The binder covered a patch of strands and loops on a bacterial DUF5348 domain-containing protein, where aromatic and aliphatic side chains lay beside several acidic ones. The design was a 124-residue nanobody that reached this surface with its CDR2 and CDR3 loops.

Target sequence: MLKEGYLFLNDGKRFAIDGYYWTCGDSIEIYDDGEWLKGRIEANNDGQYYATDGLWVIYLKEGLKVRAVD

Starting nanobody: QVQLQESGGGLVQAGESLRLSCAASGGTLSDYAMGWFRQAPGKEREFVASIIWDPPFTYAMDFVKGRFTISRDNSKNTLYLQMNSLKPEDTAVYYCAAGSNTSWRPRDSSYFYWGQGTQVTVSS

Predicted complex (target, then binder):
């Protein structure tokens, strides 16, 4: 079952939803403009997380609608 | 608030090259994802190429890949599009655009500021 929710920063500075959190290399789906976009988490040199599949880039922030990928 | 001005368009023969310039004022290029779009008469505006500073990434659509190169000169706050091996199908108004560095997709809605456009006409 896919877990779906709105991102928040947990106490460990990971982006999370209820019952799930992401780190570098994890797959994530982000809801953007009516579409689910599948990508992988990466970090820039300043330690800021973004998701990408090589065709788009979305920096993670609180409030993004996301879901876990099985 | 960011103002963009394109230049370098004109009439050329098929197979020739042009370099388009986009001068930015009221903001710094490296704060934005920068892109080029084009619109031919009677067609929808289409994405051509983009450059993002962080992560450092350039992307060009397949129909121009290998022929067009996007680049920048930060000291002049100017974006370029080098267009080689031009074809009549490349005839269009070319637009420079600036958009989000943090939520970027190769589409119009990712861009907030637009130039007025510069006409490129390629005759056979």
């Amino acid at each position: 079952m896919l877990k779906e929710g709105y991102l928040f920063l947990n106490d460990g500075k990971r982006f999370a939803i209820d019952g799930y959190y992401w780190t570098c290399g994890d797959s994530i789906e982000i809801y953007d403009d009516g579409e689910w976009l599948k990508g992988r988490i990466e970090a820039n040199n300043d330690g800021q997380y973004y998701a990408t599949d090589g065709l788009w880039v979305i920096y993670l922030k609180e409030g993004l609608k996301v879901r876990a990928v099985d | 608030q960011v103002q963009l001005q394109e230049s370098g368009g004109g009439l050329v023969q098929a197979g020739e090259s042009l370099r388009l310039s986009c001068a930015a004022s009221g903001g710094t290029l490296s704060d934005y994802a920068m892109g080029w779009f084009r619109q031919a008469p009677g067609k929808e505006r289409e994405f051509v190429a983009s450059i993002i500073w962080d992560p450092p990434f350039t992307y060009a659509m397949d129909f121009v890949k290998g022929r067009f190169t996007i680049s920048r000169d930060n000291s002049k706050n100017t974006l370029y599009l080098q267009m080689n091996s031009l074809k009549p199908e490349d005839t269009a108004v070319y637009y420079c655009a600036a958009g989000s560095n943090t939520s970027w997709r190769p589409r119009d809605s990712s861009y907030f500021y637009w130039g007025q456009g510069t006409q490129v006409t390629v005759s056979s």

All structures and changes in binding described here came from computational prediction, with nothing measured. Numbering runs sequentially along each chain, without an antibody numbering scheme. Every substitution was in the binder, and each candidate was compared with the parent sequence, meaning the best design up to that point.

The first candidate combined p.Trp104Val and p.Arg105Asn in CDR3 and was predicted to be strongly deleterious. Trp104 had rested against target Trp56 and formed a backbone hydrogen bond with target Val57. Arg105 had made salt bridges to the target's Asp32 and Glu35 while lying along its Leu37 and Trp56. The variant could not be placed reliably, plausibly because a short, neutral asparagine could not replace those charge pairs, although valine may have contributed.

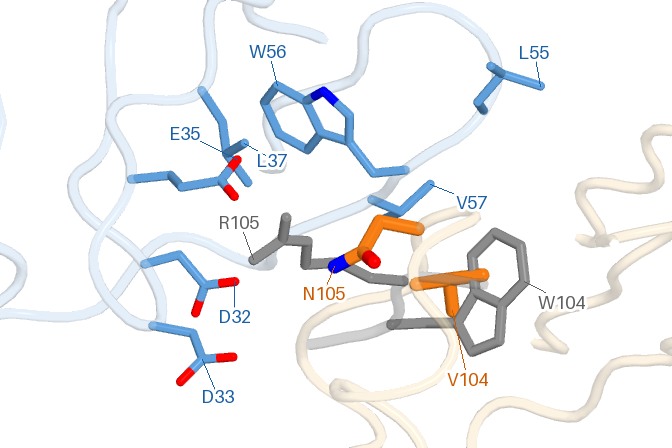
Substitutions p.Trp104Val and p.Arg105Asn near target Asp32, Glu35, Trp56 and Val57, with old side chains gray, new ones orange and target residues blue. These views use one predicted model apiece and draw its polar contacts as dashes; the text follows the consensus of the predictions, so the two can differ.

With p.Pro55Val in CDR2 and p.Asn101Trp in CDR3, the next candidate was expected to be a weaker binder. Pro55 had nestled against target Tyr50, Val57 and Tyr59, whereas Asn101 only grazed that last tyrosine. No dependable binding mode emerged. Losing proline's compact ring seemed a likely cause, but the bulky tryptophan could not be excluded.

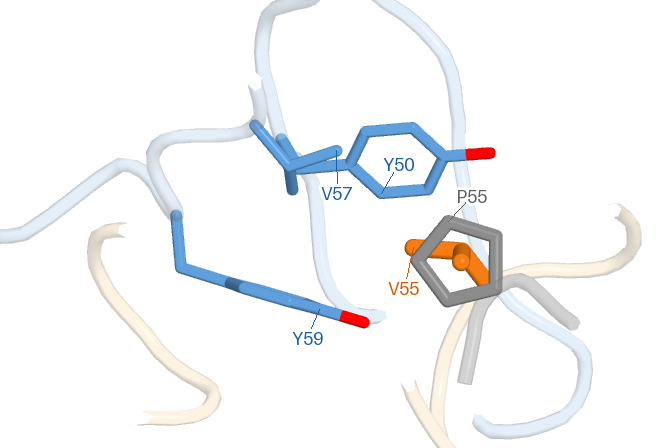
Substitution p.Pro55Val beside target Tyr50, Val57 and Tyr59.

Pairing p.Tyr59Gln in CDR2 with p.Arg105Gln was predicted to be severely damaging. The binder's Tyr59 had covered target Leu55, a nonpolar contact poorly suited to glutamine, and position 105 again lost its charge. Either change could have accounted for the uncertain placement of the binder.

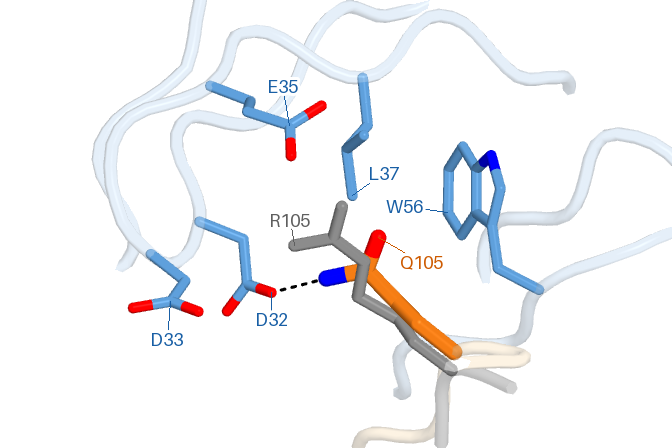
Substitution p.Arg105Gln near target Asp32, Glu35, Leu37 and Trp56.

A candidate carrying p.Tyr59Gly and p.Asn101Ser was predicted to bind more weakly. Glycine left no side chain to meet target Leu55, and the complex was not modelled with confidence. Since Asn101 had been peripheral, the missing ring was the likelier explanation, though it was not tested alone.

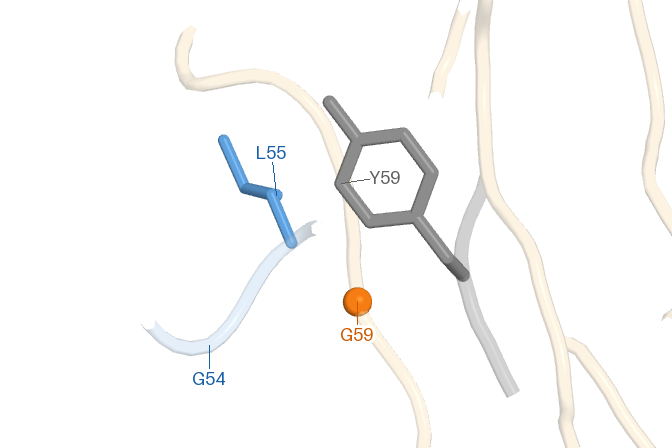
Substitution p.Tyr59Gly next to target Gly54 and Leu55.

The combination of p.Pro55Ala and p.Arg107Val was expected to give a much weaker binder. Alanine offered the target's tyrosines less surface than proline, and valine could not keep the salt bridge from CDR3's Arg107 to target Asp33. The model found no trustworthy arrangement, and the two effects could not be separated.

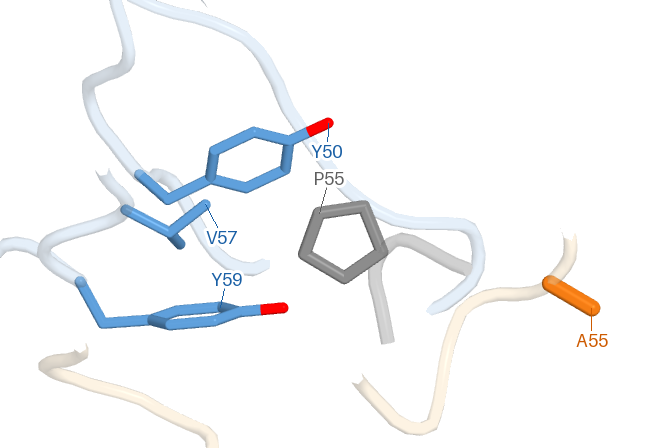
Substitution p.Pro55Ala near target Tyr50, Val57 and Tyr59, with the variant overlaid on the earlier design's pose.

On its own, p.Pro55Leu was predicted to be deleterious. Leucine was amply hydrophobic for target Tyr50, Val57 and Tyr59, yet the binder's position became uncertain. Together with the valine and alanine candidates, this suggested that the site depended on proline's shape or its restraint of the loop backbone.

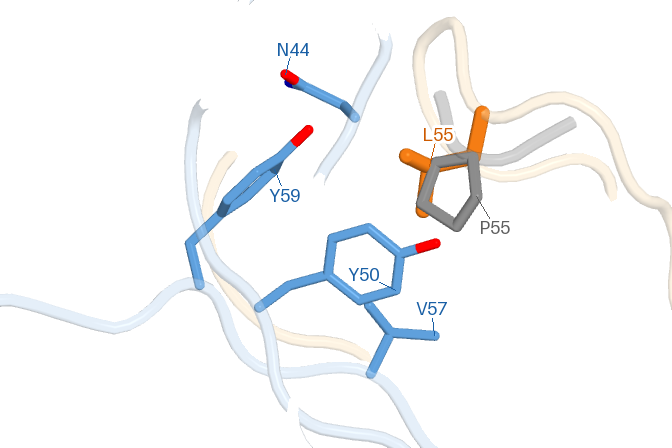
Substitution p.Pro55Leu among target Asn44, Tyr50, Val57 and Tyr59.

Introducing p.Ile52Phe in CDR2 together with p.Trp104Phe was predicted to be neutral. Phe52 met target Val57 as isoleucine had. Phe104 gave up the contact with target Trp56 but kept the backbone hydrogen bond to Val57, suggesting that the tryptophan ring was dispensable. The starting design remained the parent sequence.

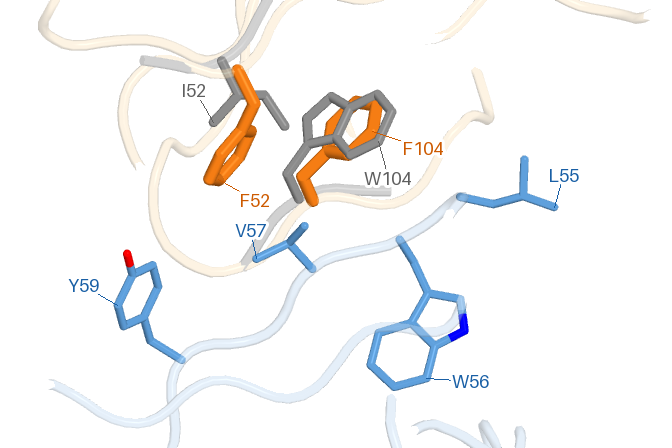
Substitutions p.Ile52Phe and p.Trp104Phe near target Leu55, Trp56, Val57 and Tyr59.

The pair p.Tyr59Met and p.Arg107Lys was predicted to be beneficial. Methionine took over the contact with target Leu55, and lysine retained the salt bridge to target Asp33. Each preserved the essential chemistry, nonpolar or positive, but the unchanged partners did not explain the gain. Both substitutions entered the parent sequence.

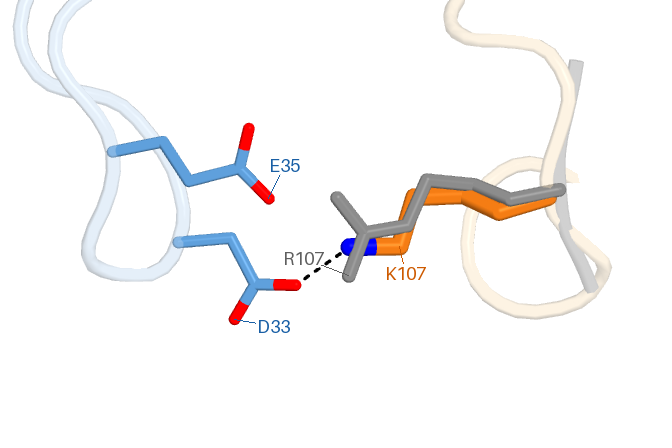
Substitution p.Arg107Lys beside target Asp33 and Glu35.

Next came p.Trp104Arg with the reversion p.Lys107Arg, a combination predicted to bind far more weakly. In the parent sequence, Trp104 lay against target Leu55 and Trp56, so arginine brought a charge to a nonpolar spot, and no convincing complex resulted. Arginine at 107 had already paired with target Asp33 in the starting design, making it the lesser suspect.

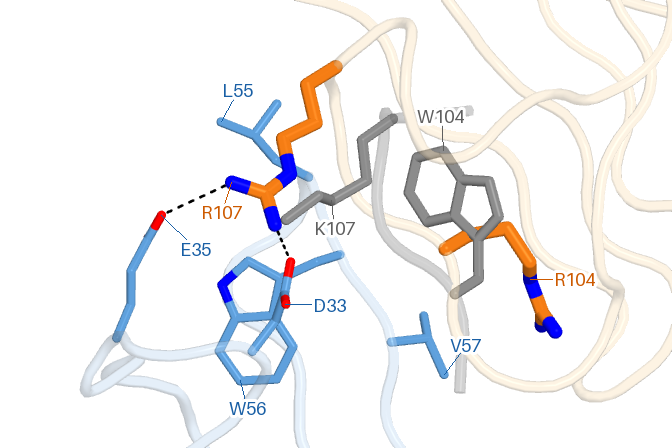
Substitutions p.Trp104Arg and p.Lys107Arg near target Asp33, Glu35, Leu55 and Trp56.

Alone, p.Trp104Arg was also predicted to be highly damaging. The binder again lacked a well-defined placement, so this substitution was sufficient for a large predicted loss. A charged group beside target Leu55 and Trp56 may have disturbed the adjacent backbone pairing with Val57.

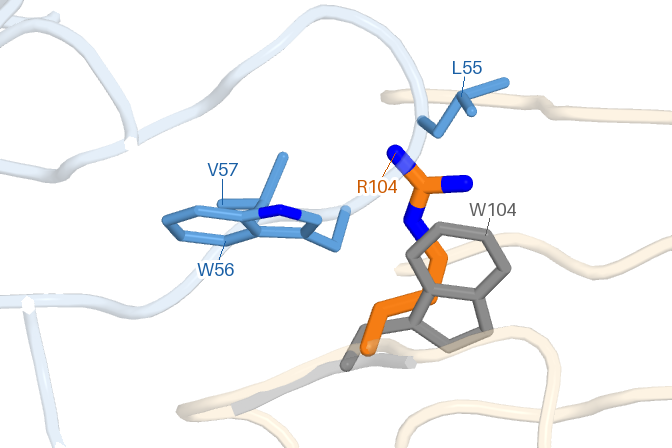
Substitution p.Trp104Arg beside target Leu55, Trp56 and Val57.

A candidate with p.Ser103Lys and p.Trp104Leu in CDR3 was expected to be a stronger binder. Serine had only brushed the target, whereas Lys103 lay along target Ile58 and Asp32 and formed a salt bridge with the latter. Leu104 kept the backbone bond to target Val57 while relinquishing the contacts with Leu55 and Trp56. Elsewhere, binder Ser109 gained a hydrogen bond to target Asp33, and Arg105 lost one to the backbone of target Asp32. The new charge pair was an appealing explanation, although neither substitution was isolated. Both were carried forward.

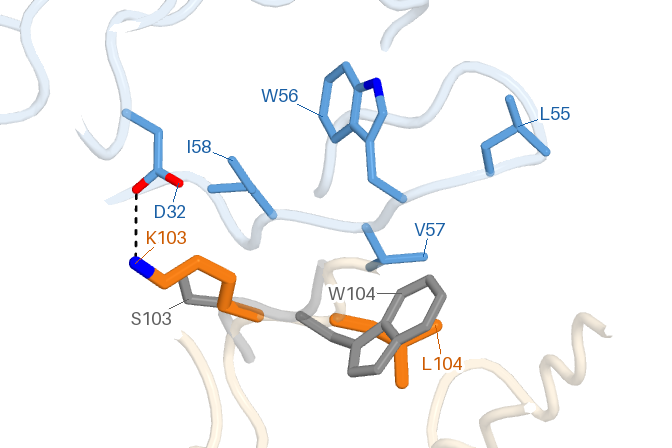
Substitutions p.Ser103Lys and p.Trp104Leu near target Asp32, Trp56, Val57 and Ile58.

The single CDR3 substitution p.Thr102Phe was predicted to be deleterious. Like threonine, phenylalanine touched target Tyr59 and hydrogen-bonded to it through the backbone, and it also reached target Ile58 and Lys61. The contacts thus offered no reason for the decline. Perhaps the β-branched threonine better supported an extended backbone.

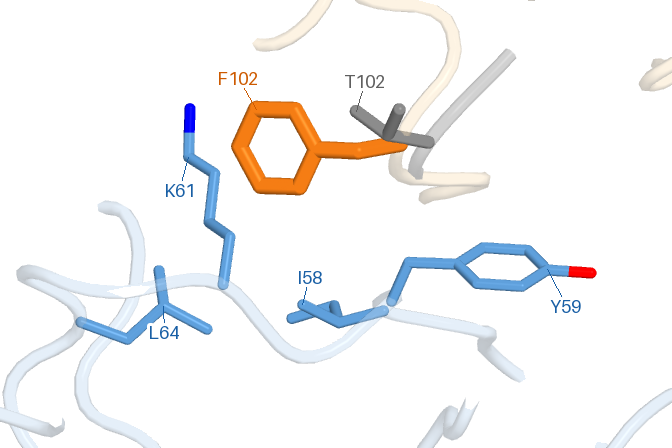
Substitution p.Thr102Phe near target Ile58, Tyr59, Lys61 and Leu64.

Combining p.Asp54Ser in CDR2 with p.Lys107Arg was expected to produce a far weaker binder. Ser54 preserved hydrogen bonds to target Asn44 and Tyr59 and removed a negative charge near target Asp46, but fitted less closely against Asn44. Arg107 kept the salt bridges that lysine by then made to target Asp33 and Glu35, and added a hydrogen bond to the Asp33 backbone. These modest differences did not account for so large a drop.

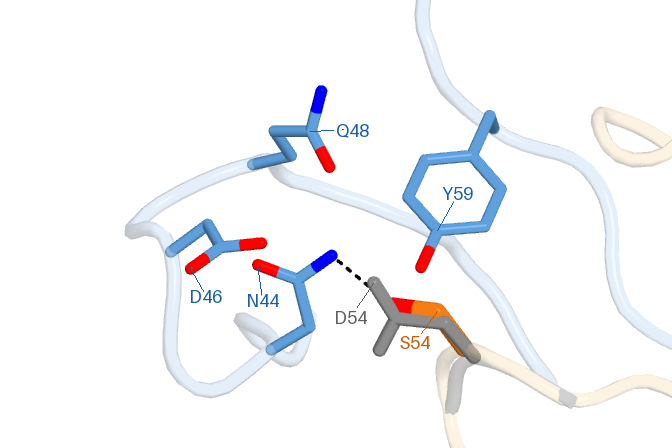
Substitution p.Asp54Ser near target Asn44, Asp46, Gln48 and Tyr59.

The charge-conserving pair p.Asp54Glu and p.Arg105Lys was predicted to bind more weakly. The longer Glu54 still touched target Asn44 but lost the hydrogen bond to it. Lys105 maintained the salt bridges to target Asp32 and Glu35 but no longer met Trp56, and binder Ser109 lost its bond to target Asp33. Side-chain geometry apparently mattered beyond charge at one or both positions.

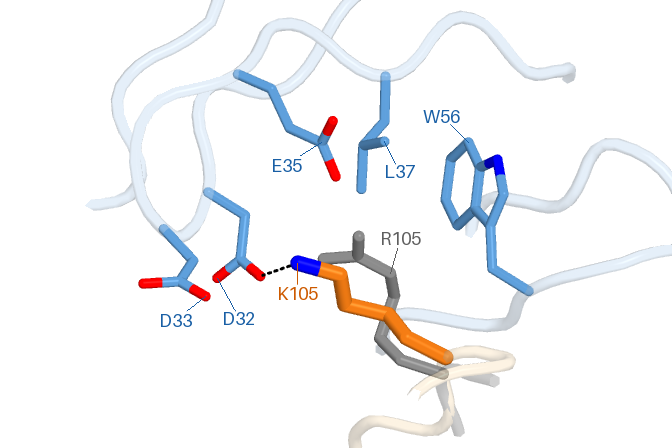
Substitution p.Arg105Lys near target Asp32, Glu35, Leu37 and Trp56.

By itself, p.Ile52Met was predicted to be advantageous. In this parent sequence, Ile52 no longer touched the target consistently. Methionine restored the contact with target Val57, and binder Phe57 gained one with target Leu55. The longer, flexible side chain probably filled out this hydrophobic patch, and it joined the parent sequence.

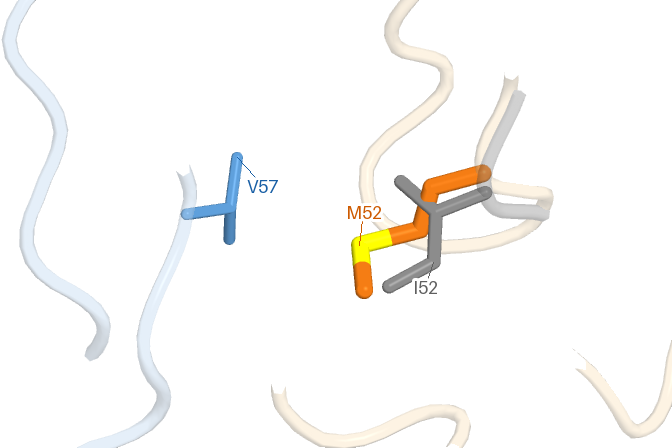
Substitution p.Ile52Met beside target Val57.

Adding p.Phe57Tyr in CDR2 and p.Asn101Tyr gave a candidate expected to be a weaker binder. Phe57 had spanned target Gly54, Leu55, Trp56 and Val57, whereas tyrosine retained only Gly54 and Val57. Tyr101 stayed as marginal to target Tyr59 as asparagine had been. The added hydroxyl at 57 may have shifted the ring, though the substitutions were not separated.

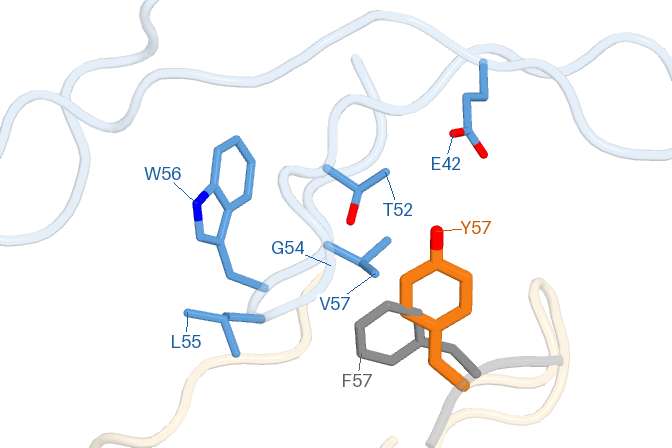
Substitution p.Phe57Tyr near target Gly54, Leu55, Trp56 and Val57.

The best design overall carried p.Ile52Met, p.Tyr59Met, p.Ser103Lys, p.Trp104Leu and p.Arg107Lys. It was predicted to bind far more tightly than the starting nanobody, with a confidently modelled interface.

Final nanobody: QVQLQESGGGLVQAGESLRLSCAASGGTLSDYAMGWFRQAPGKEREFVASIMWDPPFTMAMDFVKGRFTISRDNSKNTLYLQMNSLKPEDTAVYYCAAGSNTKLRPKDSSYFYWGQGTQVTVSS

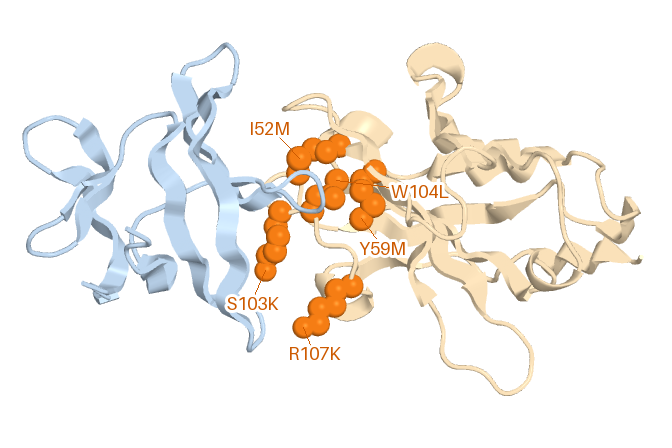
The final complex, with the target pale blue, the binder pale orange and side chains differing from the start shown as orange spheres.

Taken together, the predictions favored a binder that paired backbones with target Val57 and Tyr59, using threonine at 102 and a nonpolar residue such as leucine at 104. The target's acidic Asp32, Asp33 and Glu35 were best met by Lys103, Arg105 and Lys107, with Ser109 supplying a hydrogen bond. In CDR2, the preferred arrangement set Pro55 against the target's tyrosines, Met52, Phe57 and Met59 over the stretch from target Gly54 to Val57, and Asp54 against target Asn44. The clearest changes to avoid were arginine at 104, phenylalanine at 102 and replacement of Pro55. On the less direct evidence of paired substitutions, the predictions also disfavored removing the positive charge at 105 or 107, replacing Asp54, placing glutamine or glycine at 59, and adding a hydroxyl to Phe57.